# Designing an antibody Fv against the Dictyostelium discoideum mitochondrial calcium uniporter

The target is the mitochondrial calcium uniporter from Dictyostelium discoideum, possibly a single domain of it.

Target sequence: MHHHHHHEGELKTIMGQAKVSKLQEKMKLDPRSKITFNDFKGIAKEVGIEEKEINSVSNALAQSGSIIYLPNSLNENLKTSVFTKPAHIYQSLEHILDIENKGVG

Starting antibody Fv, heavy and light chains: VH: QVHLVQSGAEVKEPGSSVTVSCKASGGTFSKLMISWVRQAPGQGLEWMGGIILIFETATSAQRFQGRVTFTADESTTTVYMDLSSLRSDDTAVYYCARPPVVRRPGGGYELRNVLDSWGQGTLVTVSS VL: EIVMTQSPATLSLSSGERATLSCRASRSVGNYLAWYQQKPGQAPRLLIYDASKRMTGFSARFAGSGSGTEFTLTISSLQSEDSAIYYCQQDLNIDSVTFGQGTKVEIK

Folding the sequences together gives this model.
Amino acid sequence: MHHHHHHEGELKTIMGQAKVSKLQEKMKLDPRSKITFNDFKGIAKEVGIEEKEINSVSNALAQSGSIIYLPNSLNENLKTSVFTKPAHIYQSLEHILDIENKGVG
Amino acid sequence: QVHLVQSGAEVKEPGSSVTVSCKASGGTFSKLMISWVRQAPGQGLEWMGGIILIFETATSAQRFQGRVTFTADESTTTVYMDLSSLRSDDTAVYYCARPPVVRRPGGGYELRNVLDSWGQGTLVTVSS
Amino acid sequence: EIVMTQSPATLSLSSGERATLSCRASRSVGNYLAWYQQKPGQAPRLLIYDASKRMTGFSARFAGSGSGTEFTLTISSLQSEDSAIYYCQQDLNIDSVTFGQGTKVEIK
Repeated sequence: MHHHHHHEGELKTIMGQAKVSKLQEKMKLDPRSKITFNDFKGIAKEVGIEEKEINSVSNALAQSGSIIYLPNSLNENLKTSVFTKPAHIYQSLEHILDIENKGVG
Repeated sequence: QVHLVQSGAEVKEPGSSVTVSCKASGGTFSKLMISWVRQAPGQGLEWMGGIILIFETATSAQRFQGRVTFTADESTTTVYMDLSSLRSDDTAVYYCARPPVVRRPGGGYELRNVLDSWGQGTLVTVSS
Repeated sequence: EIVMTQSPATLSLSSGERATLSCRASRSVGNYLAWYQQKPGQAPRLLIYDASKRMTGFSARFAGSGSGTEFTLTISSLQSEDSAIYYCQQDLNIDSVTFGQGTKVEIK
């Protein structure tokens, strides 16, 4: 249960989550499924996400499965690319391994 | 189930090139990635690289850079490994293999390179 | 490149004994560690992923443990069908995969 407080830090956290949700909505409506990381940053800045926040936001979205992003790749094309519509691919896969060890086909 | 069926064995001269194909059949073609692993006779497994299909991008282990090319033809659900400048120590069984995705506890997914589906292997022999 | 080192090279045991296979990474791979079983003339089979998650189709006799740089595969009561070569593999980054050199398990 998320407990709501009127502390300065919690208001910024709530507004930060709203910005991330707006980013996700913009990416969902964008017809492109593959964009550059610079494009991703541009969209993030349009919704008020600051440059210093972009790496943490991209990591959070990758961890949640909202994007596929490989910033640590040695391949220049991979590390500058963001795939923004992974849900369709994941829904069609027959082999999904769970960390909880369910969904192994 | 997806089955990975590879092209047949090859005998090659030193200095030539080889192409090994890997066709997905019997199921849904993976749109994420295909990896290639080779095994010299009596030796261990060696990851060569692969192709990440959603990015249309290949990656390779450093020792093969400049010699190996990975490509895909989605219309035939086939991926290809091209290895050039062959020498006798390239004699090996070449496998294609497919990773799953791994589901996180929070409901997201992580792209992984653990290999749960393997082709039957293709023996490439390079004459001395 | 992350080097994976397995020991011993060969493990020769009697049926019913406990087998312990070791895998060490040259730097931390977290839990990004898999084990494979390979029998003669066959492709490898994924046995364990995420250090300890056993794949469907393998007996509960197989157990993986460890994290970071040191990992262990244990076969609690060795059966004749477990005679194979076992490989560990890290996938910390999907474009930089390495395997250990293998441990051959054989029944006396």

All structures and binding outcomes below are computed predictions; nothing here was measured. Residues are numbered sequentially along each chain as shown.

## 1. Heavy Phe55 to Gly

The first step replaced heavy Phe55, in the second heavy CDR loop, with Gly. The variant was predicted to bind worse, so the starting design remained the parent sequence. Phe55 had lain against a largely nonpolar patch of the target: Ile68, Leu70, Leu78 and Phe83, with Lys34 and Ser81 at its edges. With Gly there, the model gave no placement that could be trusted. Gly has no side chain to cover that patch, which probably explains the loss.

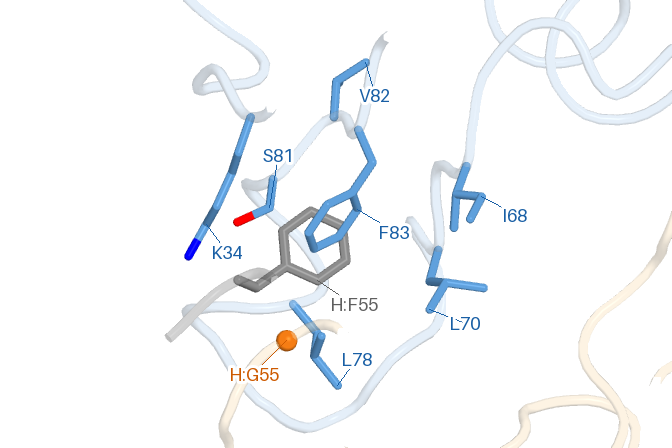
Heavy Phe55 to Gly, with the old side chain in gray, the new residue in orange and target residues including Ile68, Leu78 and Phe83 in blue. Dashes in these pictures mark polar contacts in a single prediction; the text counts only contacts that most of the models share.

## 2. Heavy Lys31 to His, Val101 to Phe and Tyr109 to Pro, with light Met55 to Ala

Four substitutions were made together: heavy Lys31 to His in the first CDR loop, heavy Val101 to Phe and Tyr109 to Pro in the third, and light Met55 to Ala in the second light CDR loop. The combination was predicted to bind far better, and it became the parent sequence.

Val101 had touched the target's Tyr90 and Ile96. Phe101 kept both, added Ile68, Ile89 and Leu93, and formed a backbone-to-backbone hydrogen bond with Leu97. Pro109 stayed on Tyr90 and also reached Ile96. His31 held the old contact with Ile89, while Ala55 gave up Met55's contact with Leu97. The larger aromatic ring at 101 may have covered more nonpolar surface, but the four changes were never separated, so none can claim the gain.

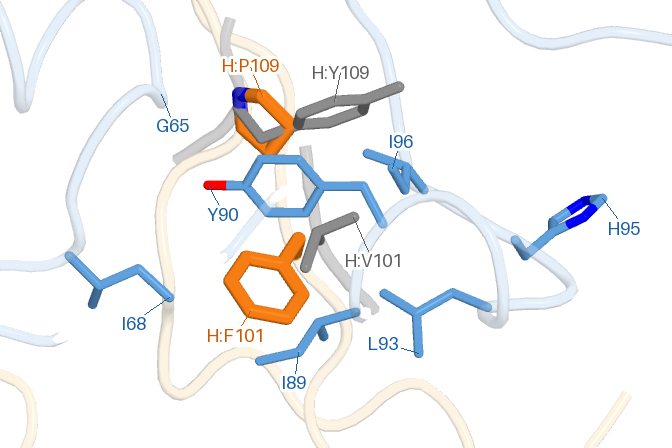
Heavy Val101 to Phe and Tyr109 to Pro, shown with target residues including Ile68, Ile89, Tyr90 and Ile96.

## 3. Heavy Phe55 to Gln

This step returned to heavy Phe55, now exchanging it for Gln. The variant came out far behind in the prediction, and the parent sequence was kept. In the parent, Phe55 covered the same nonpolar patch as before, now also touching Val82, and its backbone hydrogen-bonded to Lys34. The Gln variant could not be modelled reliably against the target. Gln has bulk that Gly lacks, but its polar end is probably a poor match for Ile68, Leu78 and Phe83.

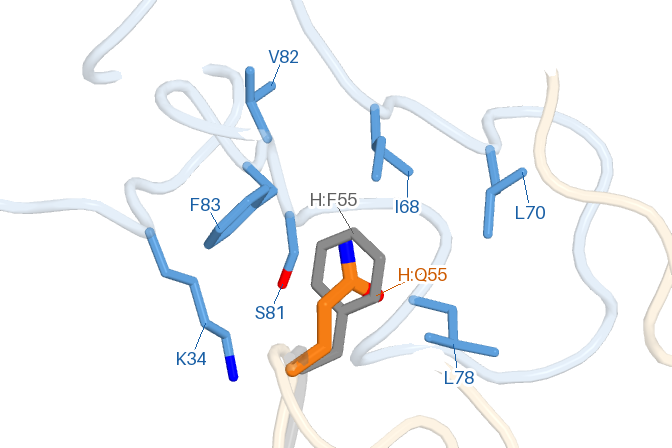
Heavy Phe55 to Gln, shown with target residues including Lys34, Ile68, Leu78 and Phe83.

## 4. Heavy Asp116 to Ala and light Tyr49 to Ala

Two side chains were cut back to Ala: heavy Asp116, late in the third heavy CDR loop, and light Tyr49, a framework residue. Predicted binding was essentially unchanged, and the parent sequence was not replaced.

Asp116 had made only marginal contact with the target's Leu97. Tyr49 had done more, lying on Leu97 and Asp98 while its side chain hydrogen-bonded to the backbone of Asp98. Neither Ala kept a lasting contact. The binder settled into a shifted pose, in which heavy Gly108 gained a backbone-to-backbone hydrogen bond with Ser64 but heavy Phe101 lost Tyr90. The new pose may have offset what was removed, though the contacts do not settle the matter.

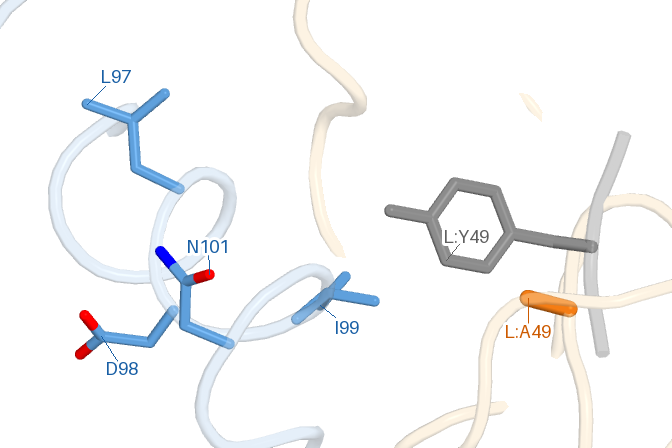
Light Tyr49 to Ala, shown with target residues Leu97, Asp98, Ile99 and Asn101.

## 5. Heavy Phe55 to Glu and light Ile94 to Val

Here heavy Phe55 became Glu, and light Ile94, in the third light CDR loop, became Val. The pair was predicted to bind far worse, leaving the parent sequence in place. Glu55 might have been expected to pair with the target's nearby Lys34, yet no dependable pose emerged. A negative charge set among Leu70, Leu78 and Phe83 is a likely cost. Ile94 had only grazed Leu70, and the effect of its small trim to Val cannot be separated from that of Glu55.

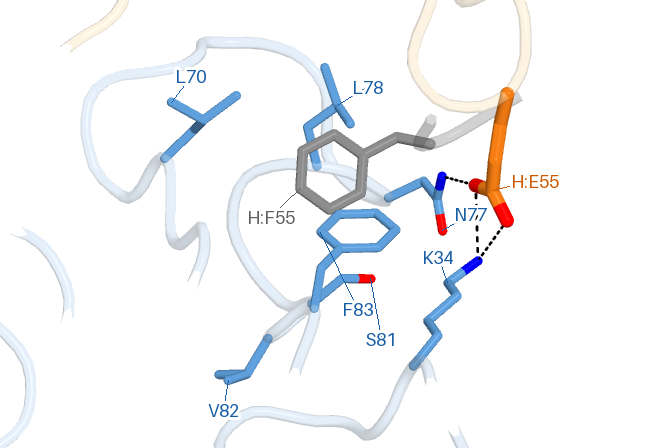
Heavy Phe55 to Glu, shown with target residues including Lys34, Leu78 and Phe83.

## 6. Heavy Arg103 to His and Pro109 to Arg

Both substitutions fell in the third heavy CDR loop: Arg103 to His and Pro109 to Arg. Together they came out far behind in the prediction, and the parent sequence stood. Arg103 had shared a backbone-to-backbone hydrogen bond with the target's Leu97, which His103 did not keep. Arg109 stayed against Tyr90 and gained a backbone hydrogen bond to it, but lost Ile96. Elsewhere, heavy Leu111 came away from Ile68. A long, charged side chain probably suits the surface around Ile96 less well than compact Pro, though the two changes cannot be told apart.

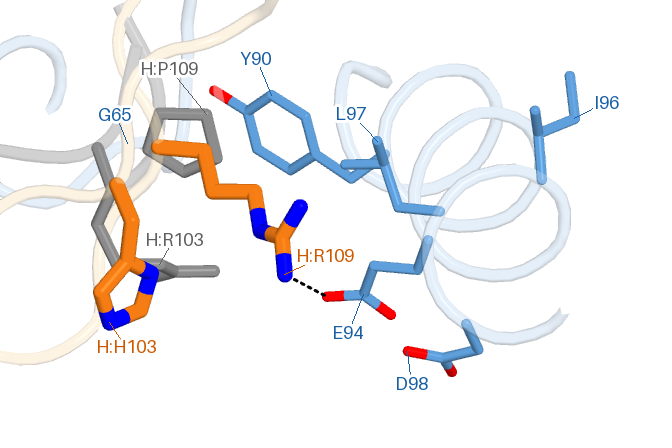
Heavy Pro109 to Arg and Arg103 to His, shown with target residues including Tyr90, Ile96 and Leu97.

## 7. Heavy Phe101 to Val and Pro109 to Tyr

This step put Val at heavy 101 and Tyr at heavy 109, the residues of the starting design, while His31 and light Ala55 stayed. The variant was predicted to bind far worse and was not carried forward. Phe101 had been in contact with the target's Ile68, Ile89, Tyr90, Leu93 and Ile96, and Pro109 with Tyr90 and Ile96. No believable pose replaced that arrangement. Val is smaller than Phe and has no ring, so it probably covers less of this surface; how much Tyr109 contributed is unknown.

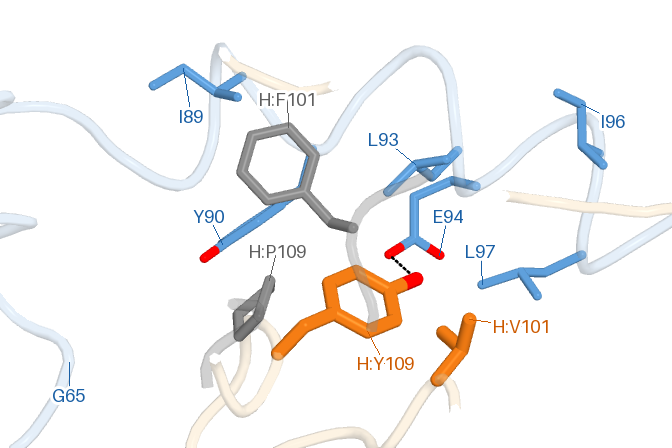
Heavy Pro109 to Tyr and Phe101 to Val, shown with target residues including Ile89, Tyr90 and Ile96.

## 8. Heavy Pro109 to Asp and light Lys53 to Arg

Heavy Pro109 was changed to Asp, and light Lys53, in the second light CDR loop, to Arg. The result was predicted to bind worse, and the parent sequence was retained. Several contacts had in fact appeared: Arg53 reached the target's Ile99, heavy Arg103 formed a salt bridge with Asp98, and heavy Asp116 hydrogen-bonded to His95. Against these, Asp109 kept Tyr90 but lost Ile96, and light Asp95 lost its packing against Leu74. A charged residue beside Ile96 may be unfavorable. New polar contacts did not guarantee a better prediction.

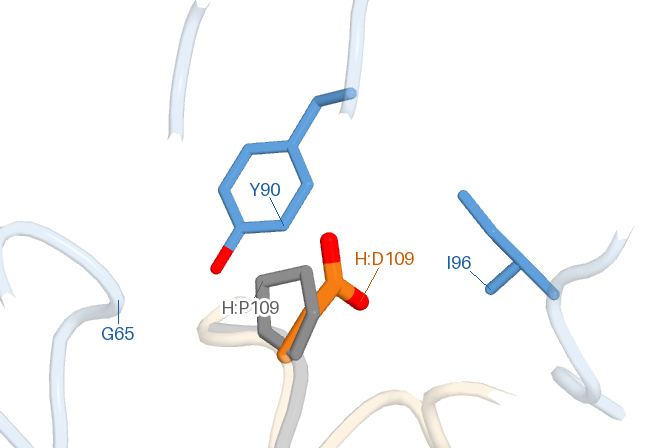
Heavy Pro109 to Asp, shown with target residues Gly65, Tyr90 and Ile96.

## 9. Heavy Gly108 to His, with light Tyr49 to Phe, Arg54 to Pro and Asn93 to Tyr

Four substitutions were combined: heavy Gly108 to His, and light Tyr49 to Phe, Arg54 to Pro and Asn93 to Tyr. The set came out far behind in the prediction, so the parent sequence did not change. Gly108 had made a backbone-to-backbone hydrogen bond with the target's Gln63. Tyr49 had hydrogen-bonded to the backbone of Asp98, a bond that Phe, lacking the hydroxyl, cannot make through its side chain. Arg54 had no lasting contact, and Asn93 scarcely met Asn72. The variant's position on the target was too uncertain to interpret, and no single change can be blamed.

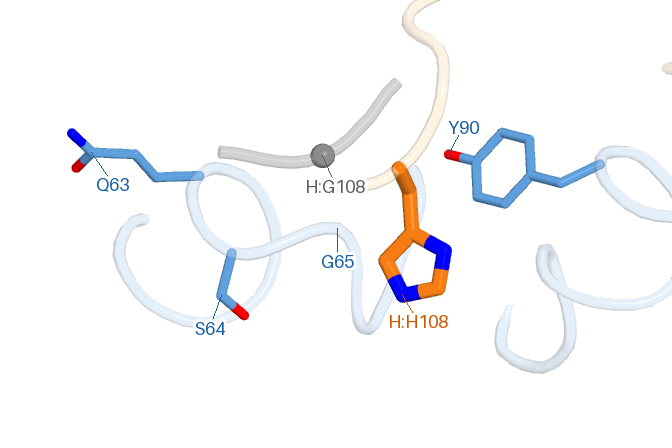
Heavy Gly108 to His, shown with target residues Gln63, Ser64, Gly65 and Tyr90.

## 10. Heavy Phe101 to Leu

A single substitution exchanged heavy Phe101 for Leu. It was predicted to bind far worse, and Phe101 stayed in the parent sequence. Leu is nonpolar and fairly large, yet the model found no convincing pose with it. Because nothing else changed, the loss belongs to this position. The likely reason is that Leu lacks the flat aromatic ring that Phe had set among the target's Ile68, Ile89, Tyr90 and Ile96.

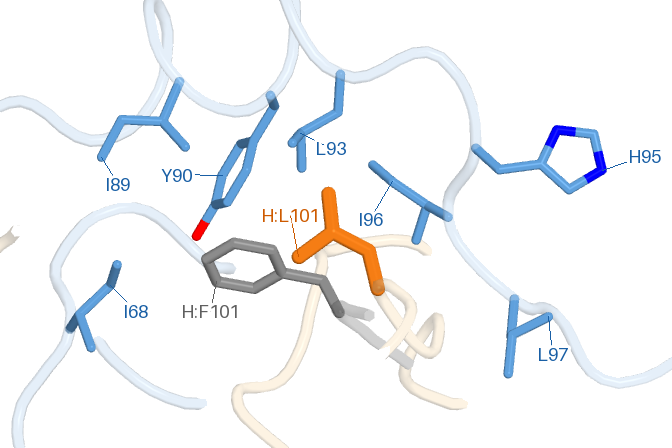
Heavy Phe101 to Leu, with the variant laid onto the earlier design's pose near target residues including Ile89, Tyr90 and Ile96.

## 11. Heavy Thr57 to Ser and light Tyr49 to Gln

Heavy Thr57, in the second CDR loop, became Ser, and light Tyr49 became Gln. The pair was predicted to bind worse, and the parent sequence held. Thr57 had rested on the target's Leu78; Ser57 instead hydrogen-bonded to Asn75. Gln49 made no lasting contact. The pose moved, bringing heavy Leu32 onto Leu93 and heavy Thr59 onto Leu74, while heavy Phe55 lost Leu70. Ser lacks Thr's methyl group, which may explain the lost contact with Leu78, but the contacts as a whole do not clearly account for the result.

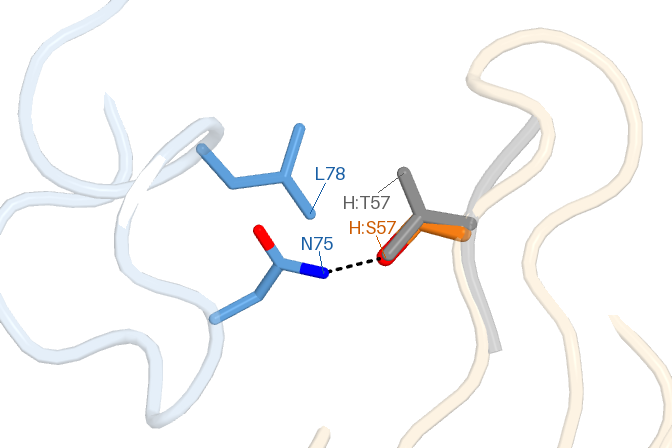
Heavy Thr57 to Ser, with the old binder laid onto the new pose near target residues Asn75 and Leu78.

## 12. Light Ser96 to Leu

One substitution was made in the third light CDR loop, Ser96 to Leu. It was predicted to bind better, and Leu96 entered the parent sequence. Ser96 had hardly met the target's Leu74, whereas Leu96 packed firmly against it. Heavy Asp116 also gained a hydrogen bond to His95. The simplest inference is that a larger, nonpolar side chain suits a leucine neighbor better than small, polar Ser.

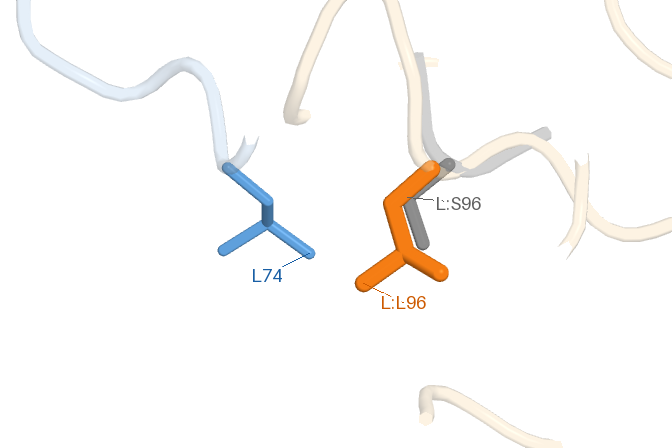
Light Ser96 to Leu, shown with target residue Leu74.

## 13. Heavy Ile52 to Leu, Glu56 to Asp, Phe101 to Leu and Pro109 to Tyr

Four heavy-chain substitutions came together: Ile52 to Leu and Glu56 to Asp in the second CDR loop, and Phe101 to Leu and Pro109 to Tyr in the third. The combination came out far behind in the prediction and was set aside. Leu52 nearly lost the target's Leu78, and the shorter Asp56 lost Glu56's salt bridge with Lys34. Leu101 kept none of Phe101's contacts. Tyr109 held Tyr90 but not Ile96. The loss of Phe101 probably weighed heavily, since Leu there had fared just as badly alone; the other three shares remain unknown.

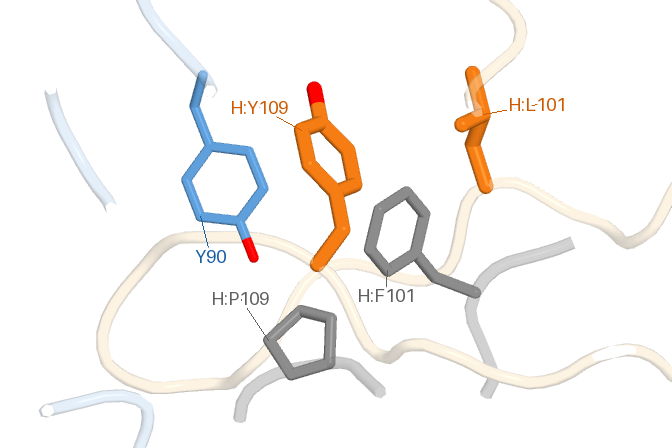
Heavy Phe101 to Leu and Pro109 to Tyr, with the old binder laid onto the new pose near target residue Tyr90.

## 14. Light Tyr49 to Asp and Leu96 to Glu

Two light-chain residues became acidic: Tyr49 to Asp and Leu96 to Glu. The variant was predicted to bind far worse, and the parent sequence kept both original residues. Asp49 still touched the target's Leu97 but lost the hydrogen bond to the backbone of Asp98. Glu96 still lay against Leu74. The pose shifted, and heavy Phe101 lost Ile68 and Ile96. Negative charges beside two leucines are a plausible cause, though the step does not show which mattered more.

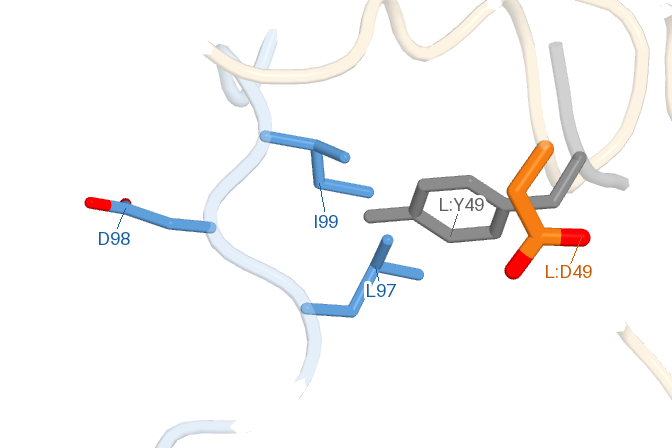
Light Tyr49 to Asp, shown with target residues Leu97, Asp98 and Ile99.

## 15. Light Ile94 to Phe

Light Ile94 was replaced by Phe, with no other change. The variant came out far behind in the prediction, so Ile94 remained. Ile94 had made only slight contact with the target's Leu70, and the model could not settle on a pose for Phe94. The ring may simply be too bulky here: a nonpolar side chain is not enough if it does not fit.

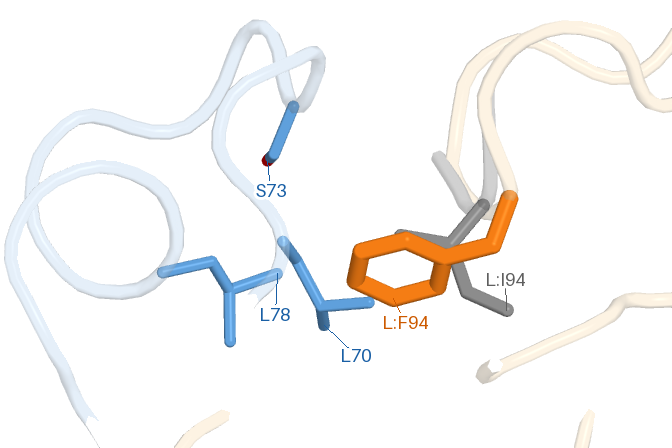
Light Ile94 to Phe, with the variant laid onto the earlier design's pose near target residues Leu70, Ser73 and Leu78.

## 16. Heavy Gly108 to Leu and light Leu96 to Lys

Heavy Gly108 became Leu and light Leu96 became Lys. Together they were predicted to bind far worse, and neither was kept. Gly108 had been joined to the target's Gln63 by a backbone-to-backbone hydrogen bond, and Leu96 had covered Leu74. Neither new residue could be placed with confidence. A side chain at 108 may crowd this close approach, while a charged Lys seems a poor partner for Leu74; the step does not separate the two.

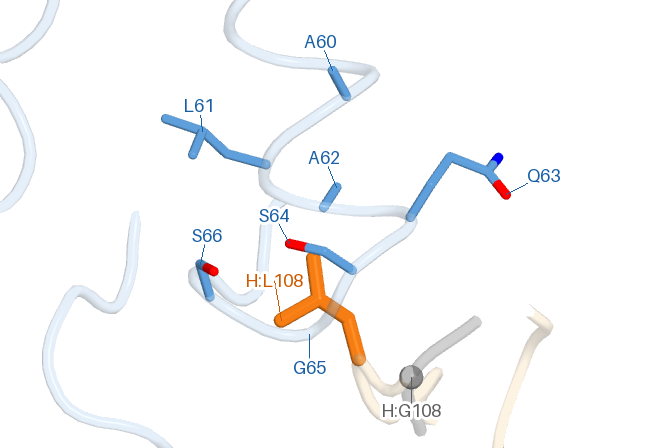
Heavy Gly108 to Leu, with the variant laid onto the earlier design's pose near target residues including Ala62, Gln63 and Ser64.

## 17. Heavy Met33 to Phe and Thr59 to Met

Heavy Met33, in the first CDR loop, became Phe, and heavy Thr59, beside the second, became Met. The pair was predicted to bind better and became the parent sequence. Residue 33 had no lasting target contact before or after. Thr59 had only brushed the target's Asn75, while Met59 packed on Leu78. Met's longer, nonpolar side chain probably suits that leucine, but Phe33 could have helped indirectly, so the credit stays shared.

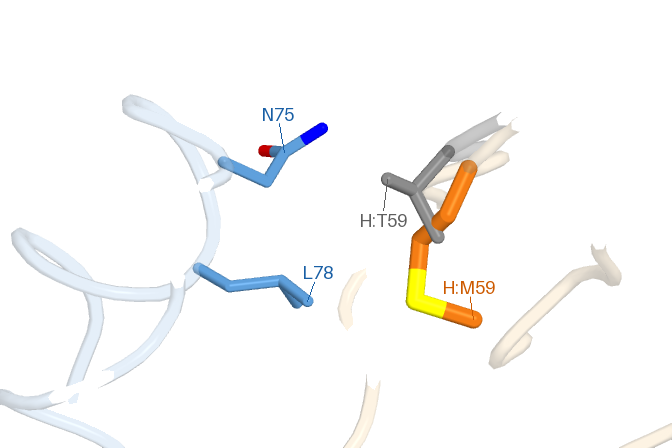
Heavy Thr59 to Met, shown with target residues Asn75 and Leu78.

## The final design

The last parent sequence was the best of the series, predicted to bind far better than the starting design. It carries heavy His31, Phe33, Met59, Phe101 and Pro109, and light Ala55 and Leu96.

Final antibody Fv, heavy and light chains: VH: QVHLVQSGAEVKEPGSSVTVSCKASGGTFSHLFISWVRQAPGQGLEWMGGIILIFETAMSAQRFQGRVTFTADESTTTVYMDLSSLRSDDTAVYYCARPPFVRRPGGGPELRNVLDSWGQGTLVTVSS VL: EIVMTQSPATLSLSSGERATLSCRASRSVGNYLAWYQQKPGQAPRLLIYDASKRATGFSARFAGSGSGTEFTLTISSLQSEDSAIYYCQQDLNIDLVTFGQGTKVEIK

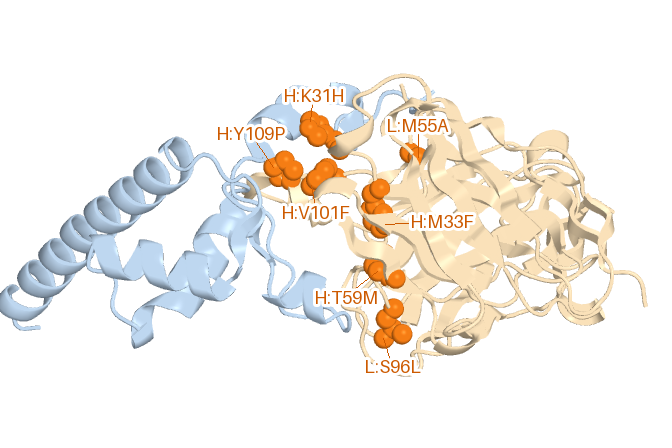
The whole final complex, with the target in pale blue, the binder in pale orange and the side chains that differ from the start as orange spheres.

## What this target wants from a binder

The predictions favor an aromatic, nonpolar anchor at heavy 55, set against the target's Ile68, Leu78 and Phe83. Gly and Gln each failed there alone, and Glu failed alongside a second change. They favor Phe at heavy 101 just as strongly, among Ile68, Ile89, Tyr90 and Ile96: Leu lost badly by itself, and Val did so in company.

Compact residues seem to suit the neighboring loop. Pro109 outlasted Arg, Tyr and Asp, and Gly108 outlasted His and Leu, but all of those trials included other changes.

On the light chain, residue 96 favors a nonpolar side chain against Leu74. Leu improved on Ser alone, while Glu and Lys appeared only in losing pairs. Position 94 should not be enlarged to Phe. Tyr49 is less clear: Ala, paired with another change, cost nothing, yet Phe, Gln and Asp all sat in losing combinations.

Around Leu78, Met at heavy 59 looks promising but was not tested alone. Keeping Glu56 opposite Lys34 is sensible, though equally unproven. Above all, the predictions advise against placing polar or charged groups on the nonpolar patches, and against counting new contacts as evidence of better binding.